Scientist: The target is an endonuclease domain-containing protein from Maricaulis sp.: MSNSSVRLSDPSSARDSRPRRYQDARIALWKRICARQLGGYDFRPDAVIAGHTVDFACETAHLAIDIHSGDTAEAAVFDEARIADIEASGYLVLHIWQNDILHEPDKLMPMIARALTWRGSDPDADGRAPG

The starting nanobody, numbered sequentially along its chain, is: QVQLVESGGGSVQAGGSLRLSCAASGTTFSLKSMGWFRQAPGKEREGVAALRTRGGATYYADSVKGRFTVSLDNAKNTVYLQMNSLKPEDTALYYCAAQTSYGYFPGFDDNIDYWGQGTQVTVSA

Backbone model:
């Protein structure tokens, strides 16, 4: 068994430290969305929506973010009842893969920014990002 | 399996309205999101509007926000696109799209599982 051939999505690699990679991704995403730096939208960590805690939420856009430890949608386990509860309250839950945060953030951040604007509201009345 | 059939396209003058329909049949309980894309001649296909089939959360491209409304009739498994205040720039072939999995962006990301065949919308000046 060769250590030199480790791949992303390798089952042995995926078993290493799921909570550590999740926390790294959570910290990395927070660094990019805090302080209204993504389009002027305000995010809260550990927001509670319909009795469920999400990783981040933007109240103005009614957008919640959940970070998943799987590499693809097929590998992810989704709590359908939780998603339904949150979305029935008017929020949309974005399901973001931890590896995309860690390895492809430049591709991911424009997608999140687009989701915020396409939810149909500005971050405030003047529509300007802070700074 | 799911089949999507669009209808309601046509020609209209600028400022007019059209309502597109997309009837879904088959294993429609598996669908997480449905929505609309469009492709104008010489341009790339782009997302227009989408919704989550449970809970009803909606998305709209900036170019159509405030003018278009996407909605779902669960009893008929039919998604609608109400297009108001149409502009010549809205001229395109409109496609219904559906996903069986969650993605970053319901109805707009690269994980579209099912496409309709398209219905033409033409808006004249």
């Amino acid at each position: 068994m060769s250590n030199s051939s480790v791949r992303l999505s390798d089952p042995s690699s995926a078993r290493d430290s799921r909570p550590r990679r999740y926390q790294d991704a959570r910290i990395a995403l927070w660094k990019r969305i805090c302080a209204r730096q993504l389009g002027g939208y305000d995010f809260r960590p550990d927001a509670v929506i319909a009795g469920h805690t999400v990783d981040f939420a933007c109240e103005t856009a009614h957008l919640a973010i959940d970070i998943h430890s799987g590499d693809t949608a097929e590998a992810a386990v989704f709590d359908e009842a939780r998603i339904a509860d949150i979305e029935a309250s008017g929020y949309l839950v974005l399901h973001i893969w931890q590896n995309d945060i860690l390895h492809e953030p430049d591709k991911l951040m424009p997608m999140i920014a687009r989701a915020l604007t396409w939810r149909g509201s500005d971050p405030d009345a003047d529509g300007r990002a802070p700074g | 399996q799911v089949q999507l059939v669009e209808s309601g396209g046509g020609s209209v003058q600028a400022g007019g309205s059209l309502r597109l329909s997309c009837a879904a049949s088959g294993t429609t309980f598996s669908l997480k999101s449905m929505g609309w894309f469009r492709q104008a001649p010489g341009k790339e296909r782009e997302g227009v509007a989408a919704l989550r089939t449970r809970g009803g959360a909606t998305y709209y491209a900036d170019s159509v926000k405030g003018r278009f409304t996407v909605s779902l009739d669960n009893a008929k498994n039919t998604v609608y696109l109400q297009m108001n205040s149409l502009k010549p720039e809205d001229t395109a072939l409109y496609y219904c799209a559906a996903q069986t999995s969650y993605g970053y962006f319901p109805g707009f990301d690269d994980n579209i599982d099912y496409w309709g065949q398209g219905t033409q919308v033409t808006v004249s000046a």

The structures and outcomes discussed are computed rather than measured, so real binding may differ.

Could R52K, in CDR2, cost the binder some of its grip?

Colleague: Yes, the predicted grip loosens sharply. The binder's R52 lies against target E87, forms a salt bridge with it and hydrogen-bonds to the backbone of target V93. With lysine, no reliable binding pose emerges. Positive charge alone seems insufficient; arginine's reach and broad guanidinium group may matter.

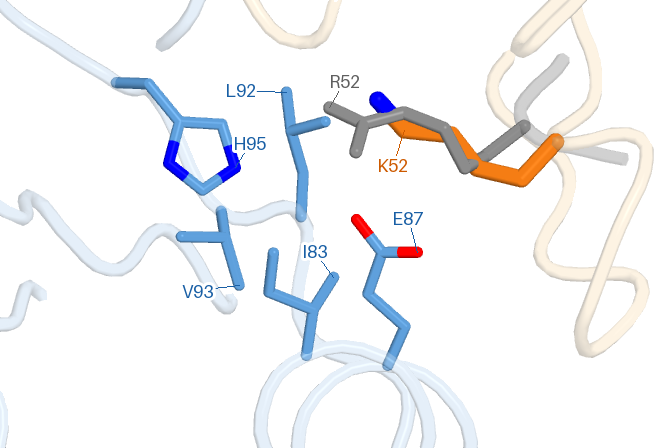
R52K near target E87 and V93, with the old side chain gray, the new one orange and target residues blue. Each close-up shows one of several predicted models, with close polar atoms joined by dashes; the text goes by what most predictions agree on, which may be fewer bonds.

Scientist: Tell me whether R52I, with P106A in CDR3, improves affinity.

Colleague: No, predicted affinity drops. Isoleucine still touches target E87 but cannot make arginine's polar bonds. Binder residue 106 trades target L92 for W118, and the pose shifts. Either mutation could contribute, and the starting design remains our template.

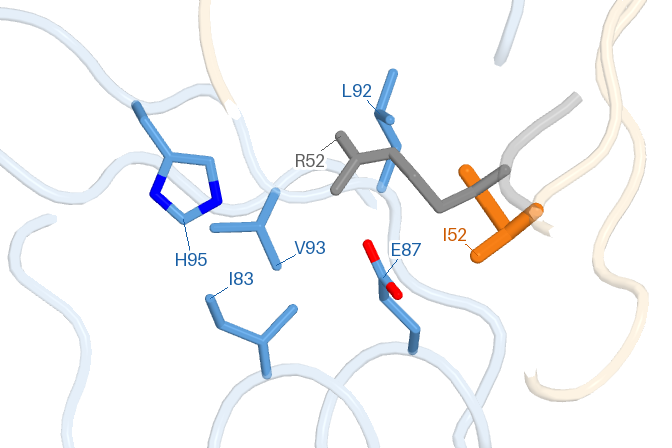
R52I among target I83, E87 and V93.

Scientist: Does G103L, in CDR3, give better affinity than the template has?

Colleague: Yes, much better predicted affinity. Glycine only grazes target H95, whereas leucine nestles against target A73, F78 and H95, probably covering a largely nonpolar patch. Elsewhere, hydrogen bonds rearrange: binder T58 now pairs with target S121, and binder Y59 and Y60 with the backbones of target Y91 and R119, respectively. G103L joins the template.

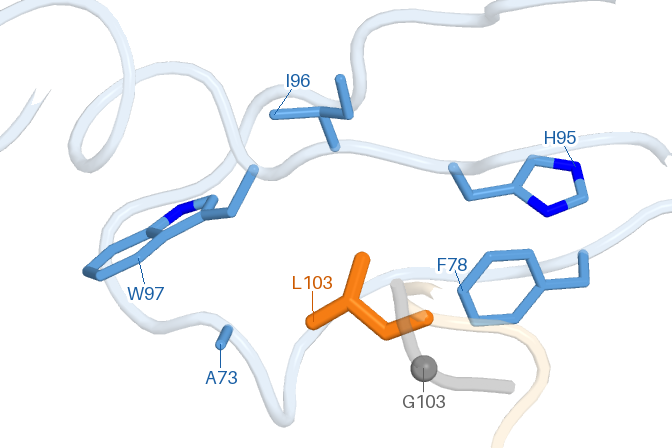
G103L beside target A73, F78 and H95.

Scientist: Could Y59N in CDR2, together with L103F, weaken the grip?

Colleague: Yes, the modelled grip loosens. Phenylalanine reaches further, adding target H68, A76, I96 and W97. Asparagine keeps target W118 and bonds to R119, but gives up tyrosine's contacts with target Y91, L92 and G120. Those losses may outweigh any gain, though this variant cannot judge phenylalanine separately.

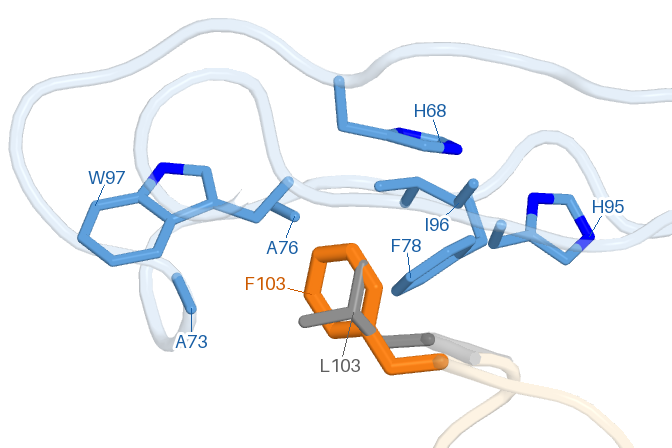
L103F amid target H68, F78, H95 and W97.

Scientist: Would T58P in CDR2 plus Y104L in CDR3 improve affinity?

Colleague: No, computed affinity falls steeply, and the binder cannot be placed with confidence. In the template, T58 bonds to target S121, while Y104 pairs backbones with target H95, touches I96 and M111, and bonds to D100. Proline restricts the backbone and removes hydrogen-bond donors, and leucine lacks tyrosine's hydroxyl. Either could be responsible.

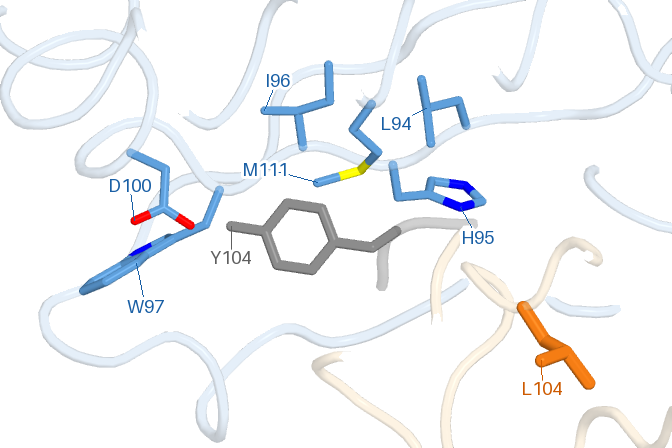
Y104L laid onto the template's pose, near target H95, I96, D100 and M111.

Scientist: Does N111D, in the binder's CDR3, beat the template's affinity?

Colleague: No, predicted affinity is about equal. Asparagine only brushes the target's M111, and aspartate makes no lasting contact, so the new charge probably sits too far out to matter. The template keeps asparagine.

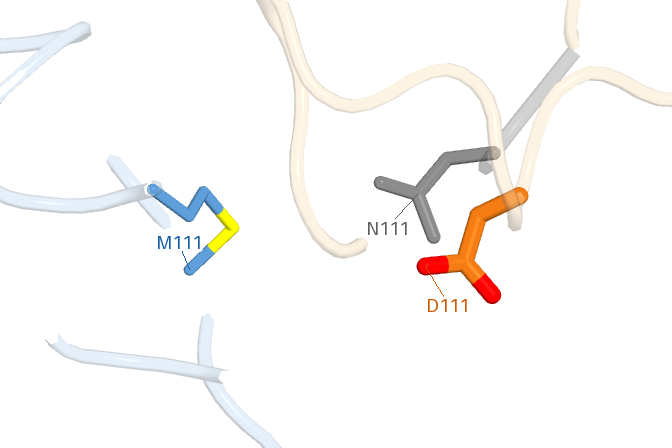
Binder mutation N111D with target M111.

Scientist: Could Y59I alone cost some grip?

Colleague: Yes, the grip is expected to loosen. Isoleucine retains only target W118, losing the packing against Y91, L92 and G120 and the hydrogen bond to Y91's backbone. The binder's neighbouring T58 and Y60 lose their hydrogen bonds too. As with asparagine, a shorter side chain apparently cannot replace the ring and hydroxyl.

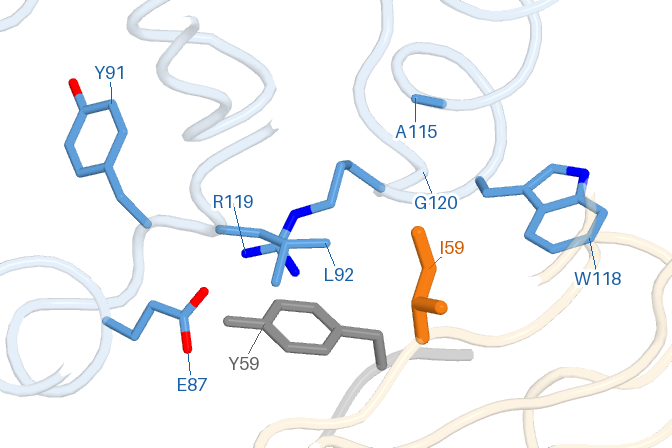
Y59I beside target Y91, L92, W118 and G120.

Scientist: Tell me whether R52T, with F105G in CDR3, improves affinity.

Colleague: No, modelled affinity drops. Threonine touches and hydrogen-bonds to target E87, but the salt bridge and the bond to target V93 disappear. Glycine removes the ring that rests on target L92, A115 and W118. Charge pairing and nonpolar packing go together here, so their costs cannot be separated.

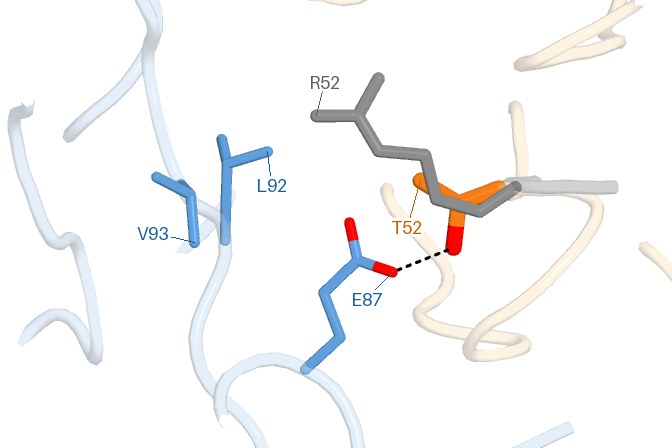
R52T near target E87, L92 and V93.

Scientist: Does R52N give better affinity than the template?

Colleague: No, far poorer predicted affinity, with no dependable pose. Asparagine is polar but short and neutral, so it presumably cannot reproduce arginine's hold on target E87 and V93.

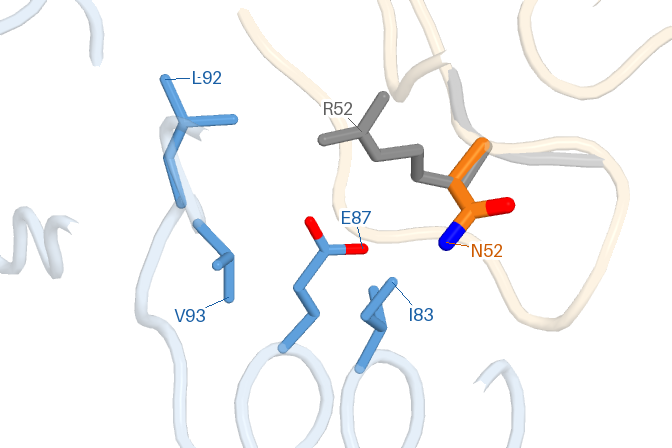
R52N laid onto the template's pose, with target I83, E87 and V93.

Scientist: Could R52K combined with Y102E, in CDR3, loosen the grip?

Colleague: Yes, the computed grip loosens greatly. Here lysine keeps the salt bridge to target E87, though not the bond to V93. Binder Y102 lies against target F78, E80, I83 and H95 and hydrogen-bonds to E80; glutamate retains only F78. Repulsion from E80 is plausible, but R52K already fares badly alone in the starting design.

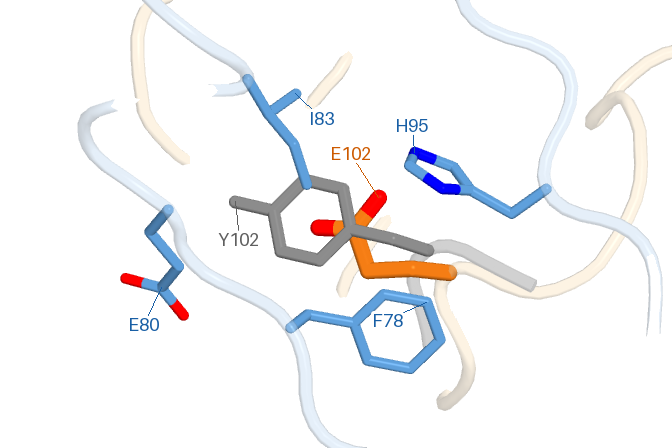
Y102E among target F78, E80, I83 and H95.

Scientist: Would K32L, in CDR1, improve affinity?

Colleague: No, predicted affinity plunges, and no convincing pose remains. The lysine forms a salt bridge with target E80, which leucine cannot do. That pairing probably helps anchor the binder.

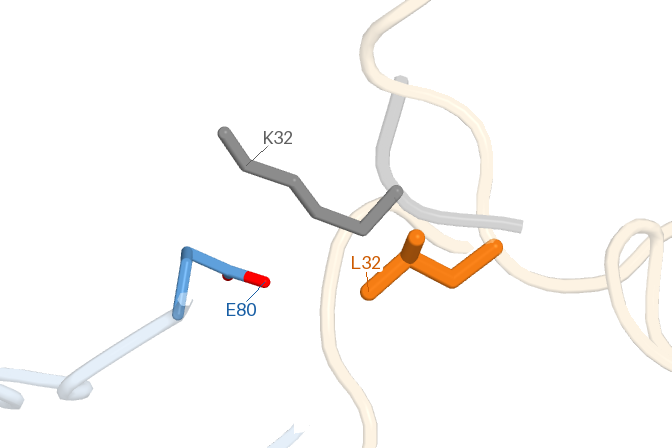
K32L with target E80.

Scientist: Do S101Y and Y102I, both in CDR3, outdo the template's affinity?

Colleague: No, expected affinity is much poorer. Serine scarcely reaches target F78, and the new tyrosine finds no stable partner. Isoleucine keeps target F78, I83 and H95 but loses both packing and hydrogen bonding with E80. This again suggests E80 matters, although S101Y may share the blame.

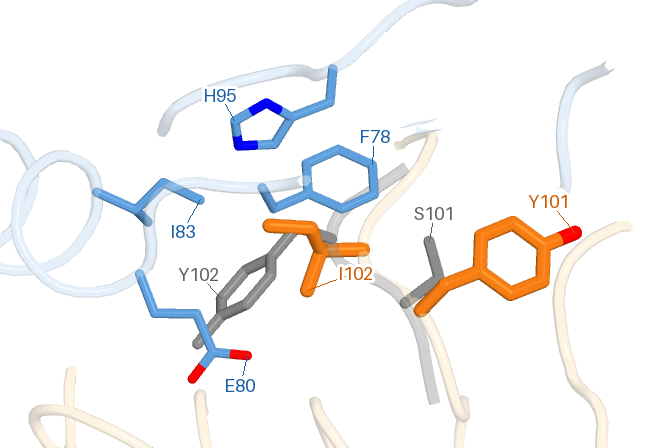
Y102I and S101Y near target F78, E80, I83 and H95.

Scientist: Could L103N with F105L cost the binder some grip?

Colleague: Yes, a great deal, as predicted by the modelling. Asparagine loses hold of target A73, F78 and H95. Leucine at binder position 105 keeps target L92 and A115 but exchanges W118 for L94. Leaving the F78 patch uncovered fits the G103L result, though neither mutation is isolated.

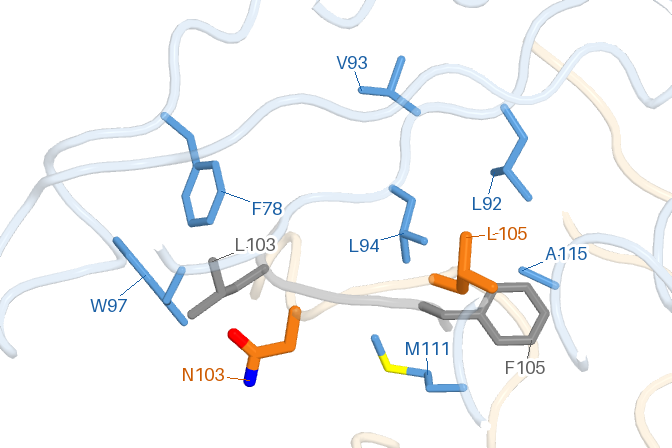
F105L and L103N with target F78, L92, L94 and A115.

Scientist: Tell me whether G55S, in CDR2, improves affinity.

Colleague: Yes, predicted affinity improves. Glycine has no persistent contact, while serine sits against target A84 and E87 and hydrogen-bonds to E87. Its small polar side chain seems to give that carboxylate another partner alongside binder R52. G55S joins G103L in the template.

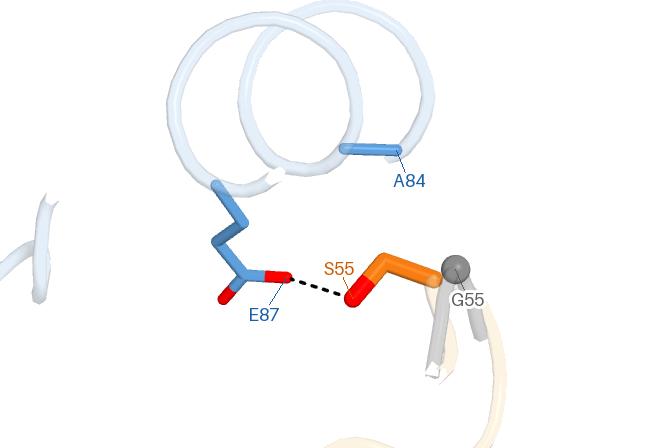
G55S beside target A84 and E87.

Scientist: Does R52I alone give better affinity than this template has?

Colleague: No, far poorer computed affinity. The salt bridge vanishes and isoleucine hardly meets target E87. Binder S55 also loses its packing on E87, and binder Y59 lets go of target Y91. Serine apparently cannot stand in for arginine.

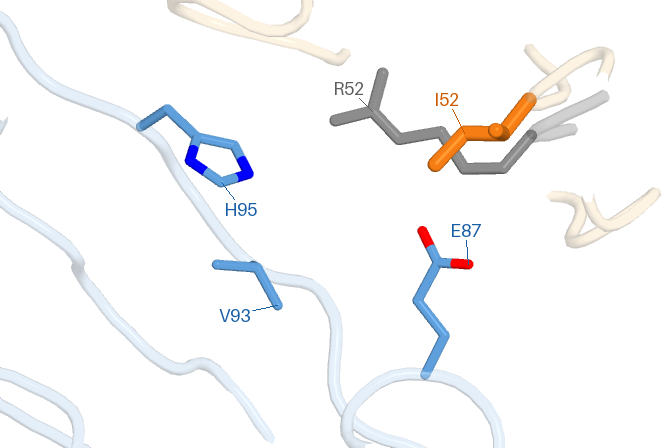
R52I near target E87, V93 and H95.

Scientist: Could Y104G and D109E, both in CDR3, weaken the grip?

Colleague: No, the predicted grip tightens. Glycine keeps the backbone hydrogen bond with target H95 while shedding tyrosine's contacts with target I96, D100 and M111. Binder residue 109 has no steady contact before or after, and binder Y59 gains packing on target R119. These contacts do not readily explain the gain, and neither mutation can take sole credit. Both are kept.

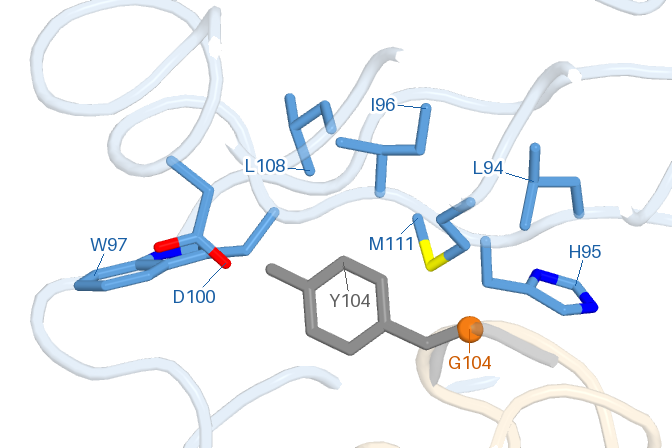
Y104G among target H95, I96, D100 and M111.

Scientist: Which design is best overall?

Colleague: The one carrying G55S, G103L, Y104G and D109E. Its interface is confidently modelled, and it is predicted to bind far better than the start: QVQLVESGGGSVQAGGSLRLSCAASGTTFSLKSMGWFRQAPGKEREGVAALRTRSGATYYADSVKGRFTVSLDNAKNTVYLQMNSLKPEDTALYYCAAQTSYLGFPGFEDNIDYWGQGTQVTVSA

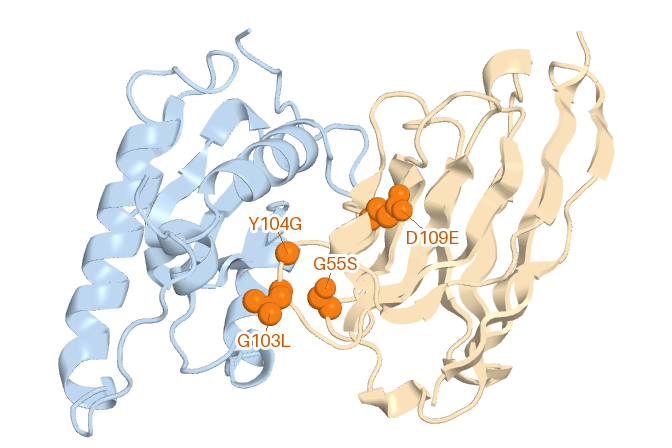
The final complex, target pale blue and binder pale orange, with side chains that differ from the start as orange spheres.

Scientist: What does this target want from a binder?

Colleague: The predictions favor positive charges and hydrogen-bond donors facing the target's helical glutamates. Binder K32, R54 and Y102 engage E80, while arginine at 52 and serine at 55 engage E87.

They also favor nonpolar cover nearby: leucine at binder position 103 against target A73, F78 and H95, and tyrosine at 59 against target L92 and W118, with a hydrogen bond to Y91's backbone. Binder F105 also covers L92 and W118, though it is only ever changed alongside another residue. At binder position 104, the backbone bond to target H95 persists and the ring appears dispensable, at least with glycine there and D109E alongside.

The predictions argue against replacing binder R52, even with lysine, making position 32 nonpolar or shortening Y59. Less directly, paired mutations warn against replacing Y102 or putting a small polar side chain at 103.